# Designing an antibody Fv against a BspA family leucine-rich repeat protein

This site on a bacterial BspA family leucine-rich repeat surface protein poses a problem of mixed chemistry. Its loops set exposed leucines, alanines and tyrosines among acidic residues, arginines and asparagines, so an antibody has to cover nonpolar patches while accommodating the charges and hydrogen-bonding groups beside them.

Target sequence: MKYKPQTKEELKKLVEDESIYLGDIDTSLITDMSILFYESLRKDFKGIEKWDTSNVKNMQNMFSNAVYFNHNIEKWNVSKVENMGAMFLRCLDFNQPLNDWNVSDVKDMSAMFALAESFNMPLNKWNTCNVFDMRAMFNMALNFN

Starting Fv: VH: QVQLQESGPGLVKPSETLSLTCTVSGFSISKSEWHWVRQAPGKGLEWLGVIYRTGRTRYNTPFTSRLTISVDTSKNQFSLKLSSVTAADTAVYYCAREVGFQLVHWGQGTLVTVSS VL: EIVLTQSPDFQSVTPKEKVTITCRASQSVLNFLHWYQQKPDQSPKLLIKHASTLESGIPSRFSGSGSGTDFTLTINSLEAEDAATYYCQQWFYMPETFGQGTKLEIK

Structure prediction before any mutation:
């Protein structure tokens, strides 16, 4: 049975229940995914790649300190996202391709990959012309470049 | 209520290994980051290192060759081993729990004296 | 490594006065700076997180401000129990570092 949360609060409740398969969640109504997996202990993110992110505007801290997160999300439509600040802060294992993301609307990437110790994927296709804050974007991203 | 308690010998001979254990009650050790901080007599706080819930560690630069932090999940404990100690390692040693990137819960501290 | 330099090292203070303590980072730590209080013979206690957010249970006379390299801890109306050593701490750059401390004593 698919779940179709109408609010961030309903979505957050669903993702905190680890018995729910993430791929059964229809996220098409969600515009705010900030802090959704903040400090999450979840190890299995299978199904999250199927999420419809096309209406999401805010992903701030979405995986901040989700230390086990390392799932492929390269096909997410992030074209409307404006805030990716600290999105992968201290995601120690994260190393997935993101180069095809359209980040042209993003304004904040501060600390986005800070302490993401394993991250080393190319981002050379990213258009960051609208980003106002890139401070410490790769602080302690030890393998980057 | 989360409580941390340091234990171990209060006296260690020069060149030997300082070994301390932090016993955690009221919280599962596998669900946080755990730190060691020390304070030499009359001096300030010095961060020693952290063990992440993943088992990875980060150590302060002067300690990278001498310091080991490890976890025993079956006893809900984490430990510090500092090899080749000198009088400069005499300090009060604190264990601490990180919550949301801050050191929120602290042990009472244990004085370790390095003396022959 | 980030050096945090506090000022002053020591201050003798009178109850009810406003007290300010500064912390300067050798390079920007954004707002990833915390303040701790350590009373004599006690372990440190978190006061302020992320430069300006008061920790739960901490009296409102404490406040923090700043970002980047320059930070301030303020005690707006000092109480006798505030006699302690205060430390700033940054965690954003490894290794994590503390300032050298500021000791407040009551006159």
């Amino acid at each position: 049975m698919k779940y179709k949360p109408q609010t961030k609060e309903e979505l957050k409740k669903l993702v905190e229940d680890e018995s729910i398969y993430l791929g059964d969640i229809d996220t098409s109504l969600i515009t705010d995914m900030s802090i959704l997996f903040y400090e999450s202990l979840r190890k299995d993110f299978k199904g999250i790649e199927k999420w419809d992110t096309s209406n999401v505007k805010n992903m701030q801290n979405m995986f901040s300190n989700a230390v086990y997160f390392n799932h492929n999300i390269e096909k997410w439509n992030v074209s409307k996202v404006e805030n990716m600040g600290a999105m992968f802060l201290r995601c120690l294992d994260f190393n997935q391709p993101l180069n095809d993301w359209n980040v042209s609307d993003v304004k904040d990437m501060s600390a986005m990959f800070a302490l993401a110790e394993s991250f080393n994927m190319p981002l050379n296709k990213w258009n960051t012309c609208n980003v106002f804050d890139m401070r410490a974007m790769f602080n302690m991203a030890l393998n980057f470049n | 209520q989360v409580q941390l308690q340091e234990s171990g010998p209060g006296l260690v001979k020069p060149s030997e290994t300082l070994s301390l254990t932090c016993t955690v009650s009221g919280f599962s050790i596998s669900k946080s980051e755990w730190h060691w901080v020390r304070q030499a007599p009359g001096k300030g706080l010095e961060w020693l290192g952290v063990i992440y819930r993943t088992g990875r560690t980060r150590y302060n630069t002067p300690f990278t060759s001498r310091l080991t932090i490890s976890v025993d999940t079956s006893k809900n404990q984490f430990s510090l081993k500092l090899s080749s100690v000198t009088a400069a390692d005499t300090a009060v040693y604190y264990c601490a729990r990180e919550v949301g990137f801050q050191l929120v819960h602290w042990g009472q501290g244990t004085l370790v004296t390095v003396s022959s | 490594e980030i050096v945090l330099t506090q000022s002053p090292d020591f201050q003798s203070v009178t109850p009810k006065e406003k007290v300010t303590i500064t912390c300067r980072a050798s390079q920007s730590v954004l707002n990833f700076l915390h303040w701790y209080q350590q009373k004599p013979d006690q372990s440190p206690k978190l006061l302020i997180k992320h430069a300006s957010t008061l920790e739960s249970g901490i009296p409102s006379r404490f406040s923090g401000s700043g970002s980047g390299t320059d930070f301030t801890l303020t005690i707006n109306s000092l109480e006798a129990e505030d006699a302690a050593t205060y430390y700033c701490q940054q965690w954003f750059y490894m290794p994590e570092t503390f300032g050298q401390g500021t000791k407040l004593e009551i006159k």

All structures and binding effects here are computed, and none was measured in an experiment. Residues are numbered sequentially along each chain, not by an antibody scheme.

## CDR-H2 and CDR-L3

In round 1, heavy-chain R58I with light-chain F92H+Y93N+M94L makes predicted affinity fall sharply from the start. Originally, heavy-chain R58 forms a salt bridge with target E117, while the three light-chain residues cover target A111, A114, A136, N139 and M140. The variant cannot be placed reliably, so lost charge pairing and nonpolar cover are only plausible causes.

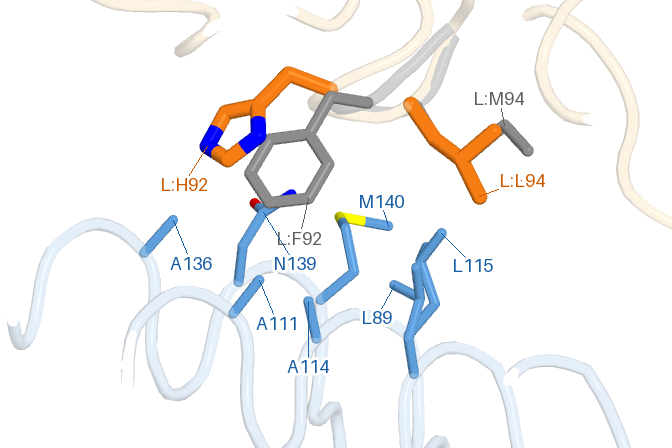
Light-chain F92H+M94L, overlaid on the earlier pose near target A111, A136, N139 and M140, with old side chains gray, new ones orange and target residues blue. These views use one predicted model apiece and draw its polar contacts as dashes; the text goes by what most predictions agree on, which may be fewer bonds.

Round 2, heavy-chain T54Y+R56Y+R58H+E98D, is predicted to be strongly deleterious. In the starting design, heavy-chain T54 rests on target V67 and Y68, and three positions make salt bridges: R56 to target D93 and E117, R58 to E117, and E98 to R90. Removing both arginines and shortening the acid may dismantle this network, although the new pose is uncertain.

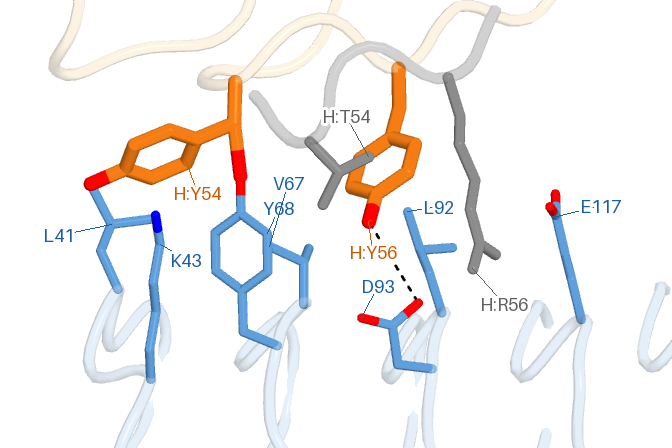
Heavy-chain T54Y+R56Y near target V67, Y68, L92, D93 and E117.

## Around target N65 and R90

Round 3 tries heavy-chain E33H, and predicted affinity increases. The glutamate's salt bridge to target R90 gives way to a histidine hydrogen bond with target N65 and packing against V67. Heavy-chain R53 also gains hydrogen bonds to the target backbone at E39, S40 and N65. The lost bridge may be affordable because heavy-chain E98 already pairs with the same arginine. This becomes the best design so far.

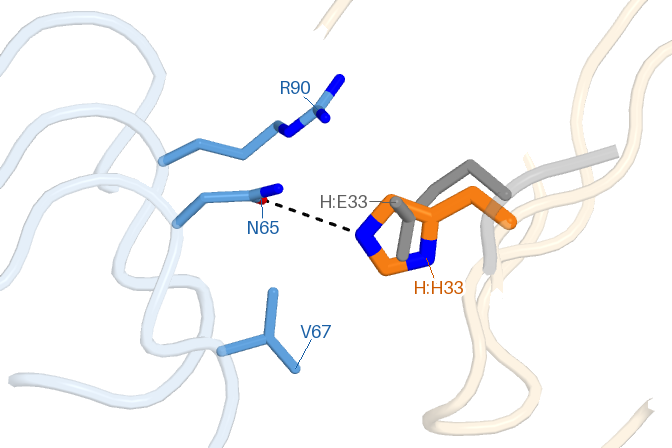
Heavy-chain E33H beside target N65, V67 and R90.

With heavy-chain F101L in round 4, the Fv is expected to be a much weaker binder. The phenylalanine lies against target Y38, N65, L89 and R90, whereas the leucine variant has no dependable pose. Leucine is also hydrophobic, which suggests that the ring's size and flat face matter.

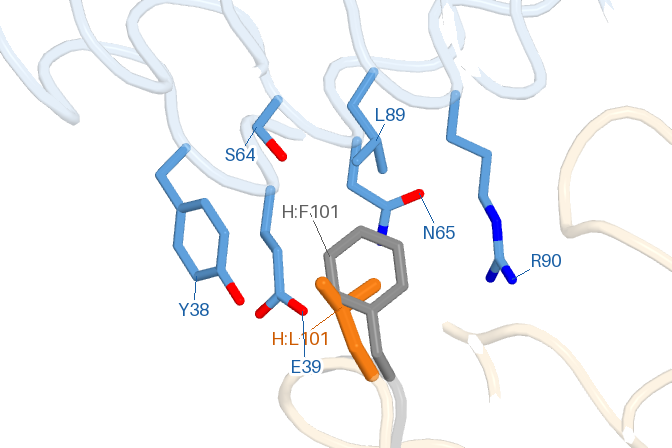
Heavy-chain F101L among target Y38, N65, L89 and R90.

## The heavy-chain loops from target L41 to E117

Round 5 combines heavy-chain K31R+R58D+G100S, and predicted affinity decreases. The serine hydrogen-bonds to target E39, which the glycine only grazed. However, heavy-chain R31 loses most of the lysine's contact with target L41, and D58 puts a negative charge beside target E117 in place of a salt bridge. These costs may outweigh the new bonds.

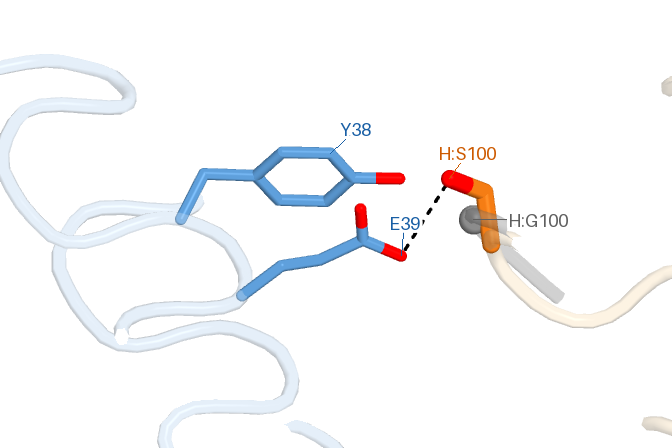
Heavy-chain G100S next to target Y38 and E39.

In round 6, heavy-chain T54Y+R58Y with light-chain Y93Q+M94I is predicted to be highly deleterious. The replaced heavy-chain residues contact target V67, Y68 and E117, and the light-chain pair contacts target N139 and M140. Tyrosine could crowd the threonine's space, but without a trustworthy pose no single swap can be blamed.

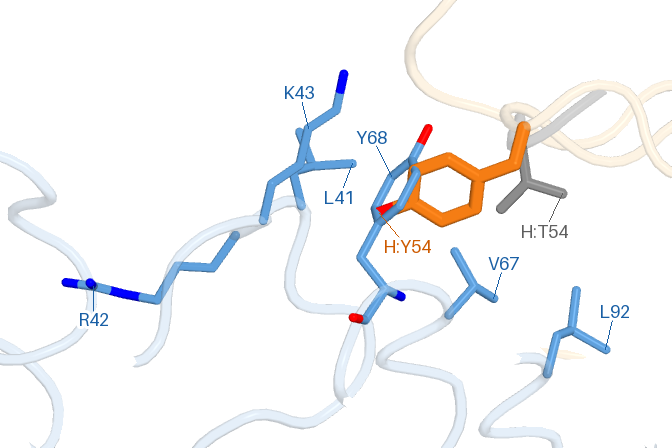
Heavy-chain T54Y, overlaid on the earlier pose near target V67, Y68 and L92.

Round 7 isolates heavy-chain K31R, which is predicted to be neutral and is not kept. Both long, basic side chains lean on target L41, and heavy-chain R53 loses its bond to the target E39 backbone at no evident cost. This swap alone probably does not explain round 5.

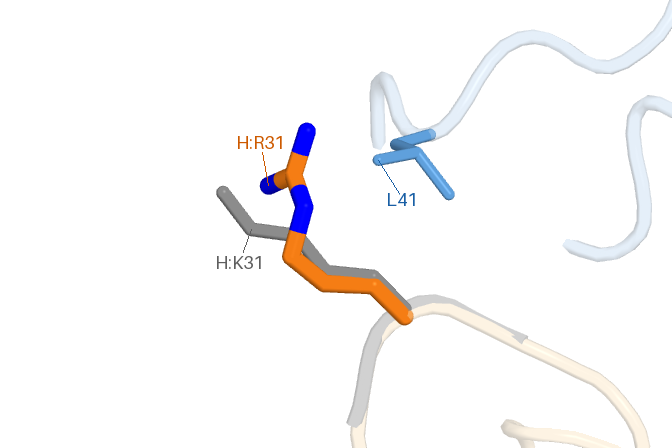
Heavy-chain K31R beside target L41.

Heavy-chain R53Y follows in round 8, and predicted affinity falls steeply. The tyrosine keeps the packing on target L41 and V67 and the backbone hydrogen bond to Y68, and adds packing on Y68. It loses the arginine's bonds to the target backbone at E39, S40 and N65. A rigid ring may fit poorly against these polar groups while leaving them without a partner.

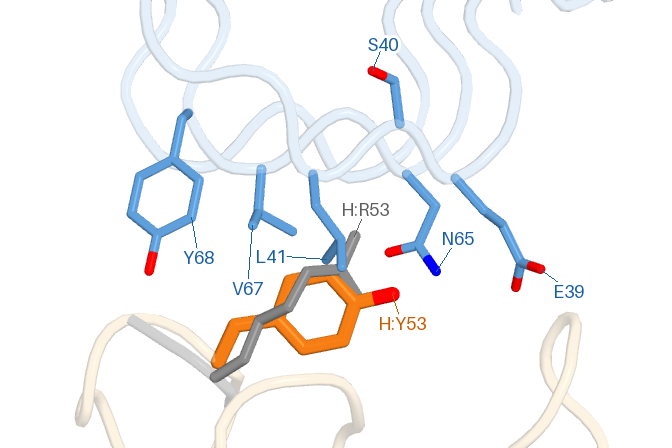
Heavy-chain R53Y with target E39, S40, L41, N65, V67 and Y68.

## CDR-L3 and CDR-H1

Round 9, light-chain E96F, is expected to give a weaker binder. Neither residue contacts the target steadily, so the effect seems indirect. Light-chain W91 loses its packing on target L89 and L115, and heavy-chain R53 loses its bond to the target E39 backbone, although light-chain F32 gains contact with target L89. The added ring may rearrange its neighbors.

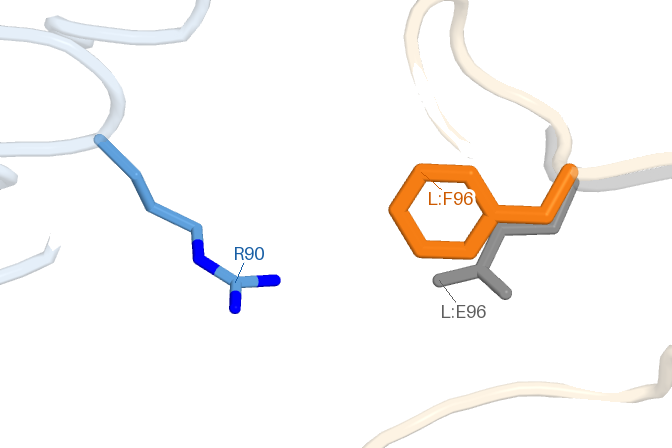
Light-chain E96F shown with target R90.

Round 10 joins heavy-chain H33G+Y52D to light-chain Y93L, and predicted affinity decreases greatly. Beforehand, heavy-chain H33 engages target N65 and V67, heavy-chain Y52 covers target R90 and L92, and light-chain Y93 rests on target N139. Removing all three rings plausibly strips away too much contact surface, though the resulting arrangement is unresolved.

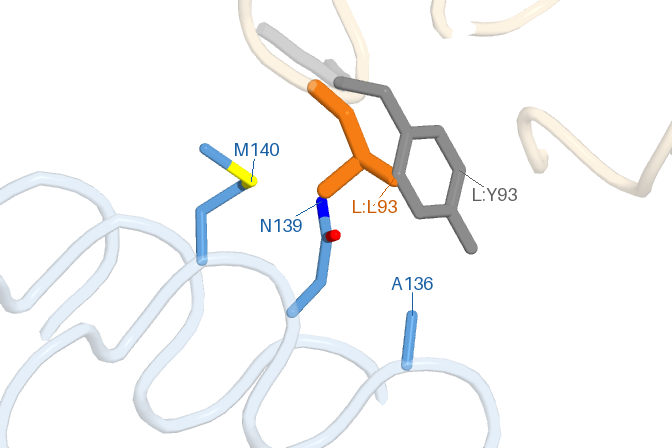
Light-chain Y93L, overlaid on the earlier pose near target A136, N139 and M140.

In round 11, heavy-chain S32A+V104G with light-chain W91F+F92L is predicted to be beneficial. Neither heavy-chain position makes steady target contact. Light-chain F91 gives up the tryptophan's packing on target L89 and L115 and only brushes R90, while light-chain F32 picks up target L89. Light-chain L92 keeps the contact with target A136 and the backbone hydrogen bond to N139, but covers less than phenylalanine did. These contacts do not readily explain the gain. All four swaps pass into the best design so far.

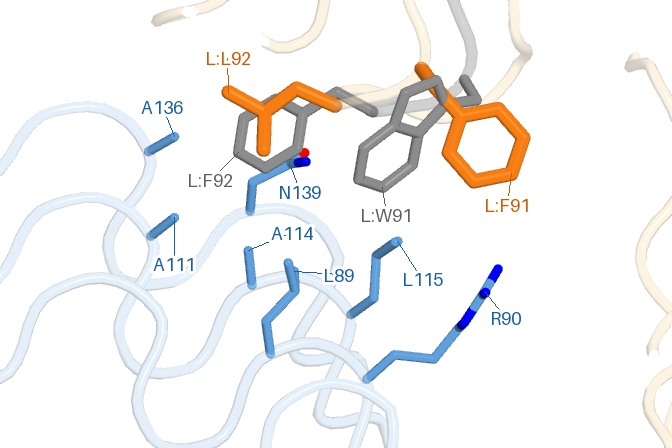
Light-chain W91F+F92L near target L89, R90, L115, A136 and N139.

Round 12 brings heavy-chain K31W+H33T with light-chain Y93F, and predicted affinity falls. The new tryptophan and phenylalanine preserve contact with target L41 and N139, respectively. The threonine loses the histidine's hold on target N65 and V67 and scarcely reaches R90, making it the likeliest cause, though it is not tested alone.

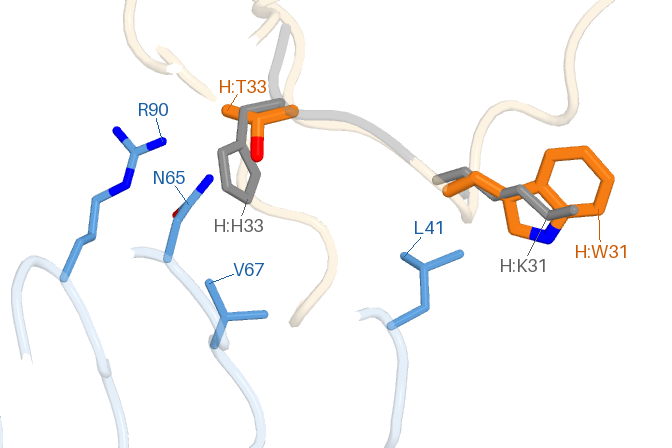
Heavy-chain K31W+H33T with target L41, N65, V67 and R90.

## CDR-H3 and the surrounding loops

With heavy-chain R53A+R58D+G100S in round 13, predicted affinity rises. The alanine gives up the arginine's packing and its bonds to the target S40 and N65 backbone, and instead bonds to target Y68 through its own backbone. Heavy-chain H33 also loses its bond to target N65. The serine adds a side-chain hydrogen bond to target E39, while the aspartate again faces the like charge of target E117.

Two of these swaps also appeared in round 5, so the different outcome may reflect the small alanine or the changes inherited from round 11. The contacts alone do not settle this. The trio is carried into the best design so far.

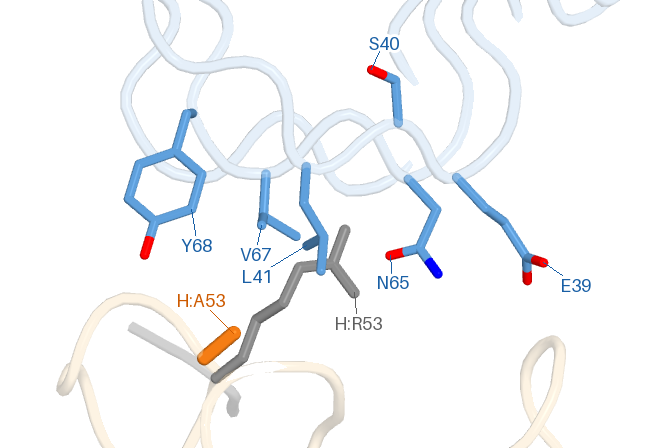
Heavy-chain R53A near target S40, L41, N65, V67 and Y68.

Round 14, heavy-chain A32S+H33E+D58R+V99G, is expected to yield a far weaker binder. Salt bridges to target R90 and E117 return, heavy-chain S100 gains a bond to target Y38, and light-chain L30 reaches target S110. The histidine's packing on target V67 disappears, heavy-chain position 32 still has no steady contact, and G99 only skims target E39. The contacts hardly account for so large a loss, though the glycine may loosen CDR-H3.

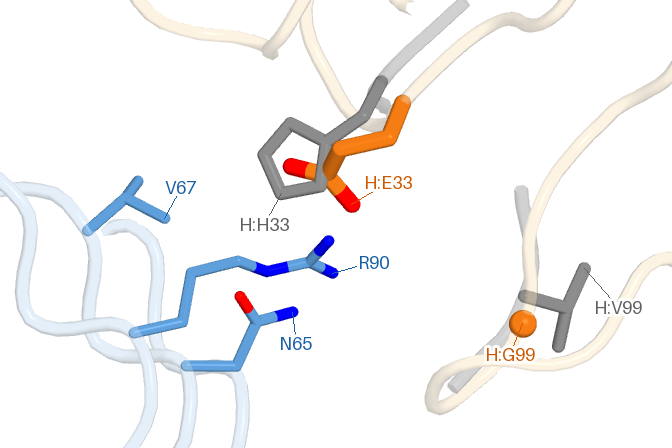
Heavy-chain H33E+V99G with target N65, V67 and R90.

In round 15, heavy-chain K31N leaves predicted affinity about unchanged and is not adopted. Asparagine sits against target L41 as lysine did, suggesting that this contact needs no positive charge.

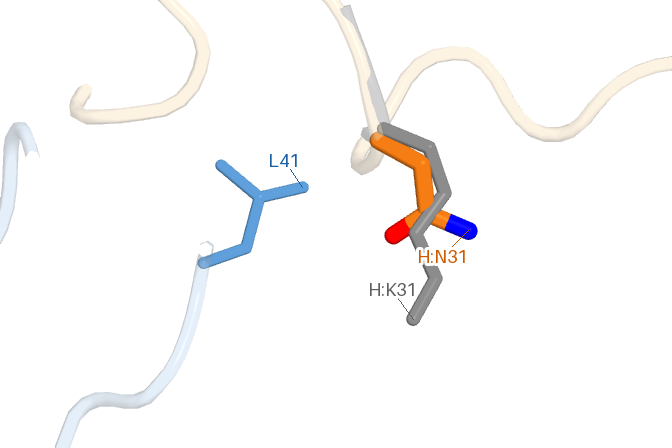
Heavy-chain K31N beside target L41.

Round 16 pairs heavy-chain K31T+F101S with light-chain S28R+M94T, and predicted affinity decreases sharply. Heavy-chain T31 still touches target L41, but S101 offers only a hydrogen bond to target N65 where the ring covered N65, L89 and R90. Light-chain T94 largely loses contact with target M140, and R28 packs against the like-charged target R135. A new bond from heavy-chain Y52 to target R90 apparently cannot compensate. Round 4 makes the missing ring a likely contributor.

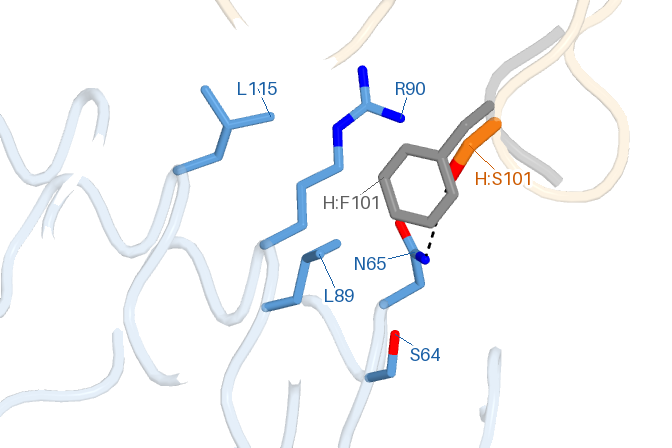
Heavy-chain F101S among target S64, N65, L89, R90 and L115.

## The whole interface

The best design overall comes from round 13 and carries heavy-chain S32A+E33H+R53A+R58D+G100S+V104G with light-chain W91F+F92L. Its interface is modelled with confidence, and its predicted affinity is far above that of the start.

Final Fv: VH: QVQLQESGPGLVKPSETLSLTCTVSGFSISKAHWHWVRQAPGKGLEWLGVIYATGRTDYNTPFTSRLTISVDTSKNQFSLKLSSVTAADTAVYYCAREVSFQLGHWGQGTLVTVSS VL: EIVLTQSPDFQSVTPKEKVTITCRASQSVLNFLHWYQQKPDQSPKLLIKHASTLESGIPSRFSGSGSGTDFTLTINSLEAEDAATYYCQQFLYMPETFGQGTKLEIK

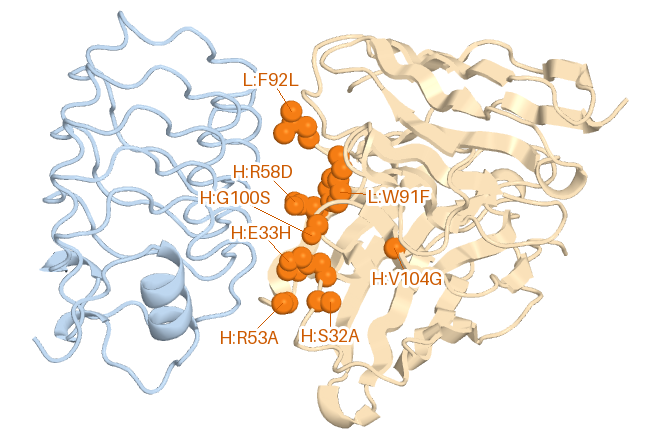
The final complex, with the target pale blue, the binder pale orange and side chains that differ from the start as orange spheres.

The predictions favor an aromatic ring at heavy-chain 101, over target N65, L89 and R90, and histidine at heavy-chain 33, against target V67. Single swaps support both. Around them, the heavy chain keeps Y52 on target R90 and L92, a compact T54 on target V67 and Y68, an acidic E98 paired with target R90, and a basic R56 paired with target D93 and E117. These four were changed only in groups, so their individual worth is less certain.

On the light chain, the favored design places nonpolar or aromatic side chains at 92, 93 and 94, over target A136, N139 and M140. It also combines a small heavy-chain A53 with D58 and an S100 that bonds to target E39, a set best taken together. Heavy-chain 31 accepts lysine, arginine or asparagine.

The predictions argue against shrinking heavy-chain F101, placing tyrosine at heavy-chain 53 or placing phenylalanine at light-chain 96. They also caution against judging a design by its salt bridges, since the favored one gives up those at heavy-chain 33 and 58.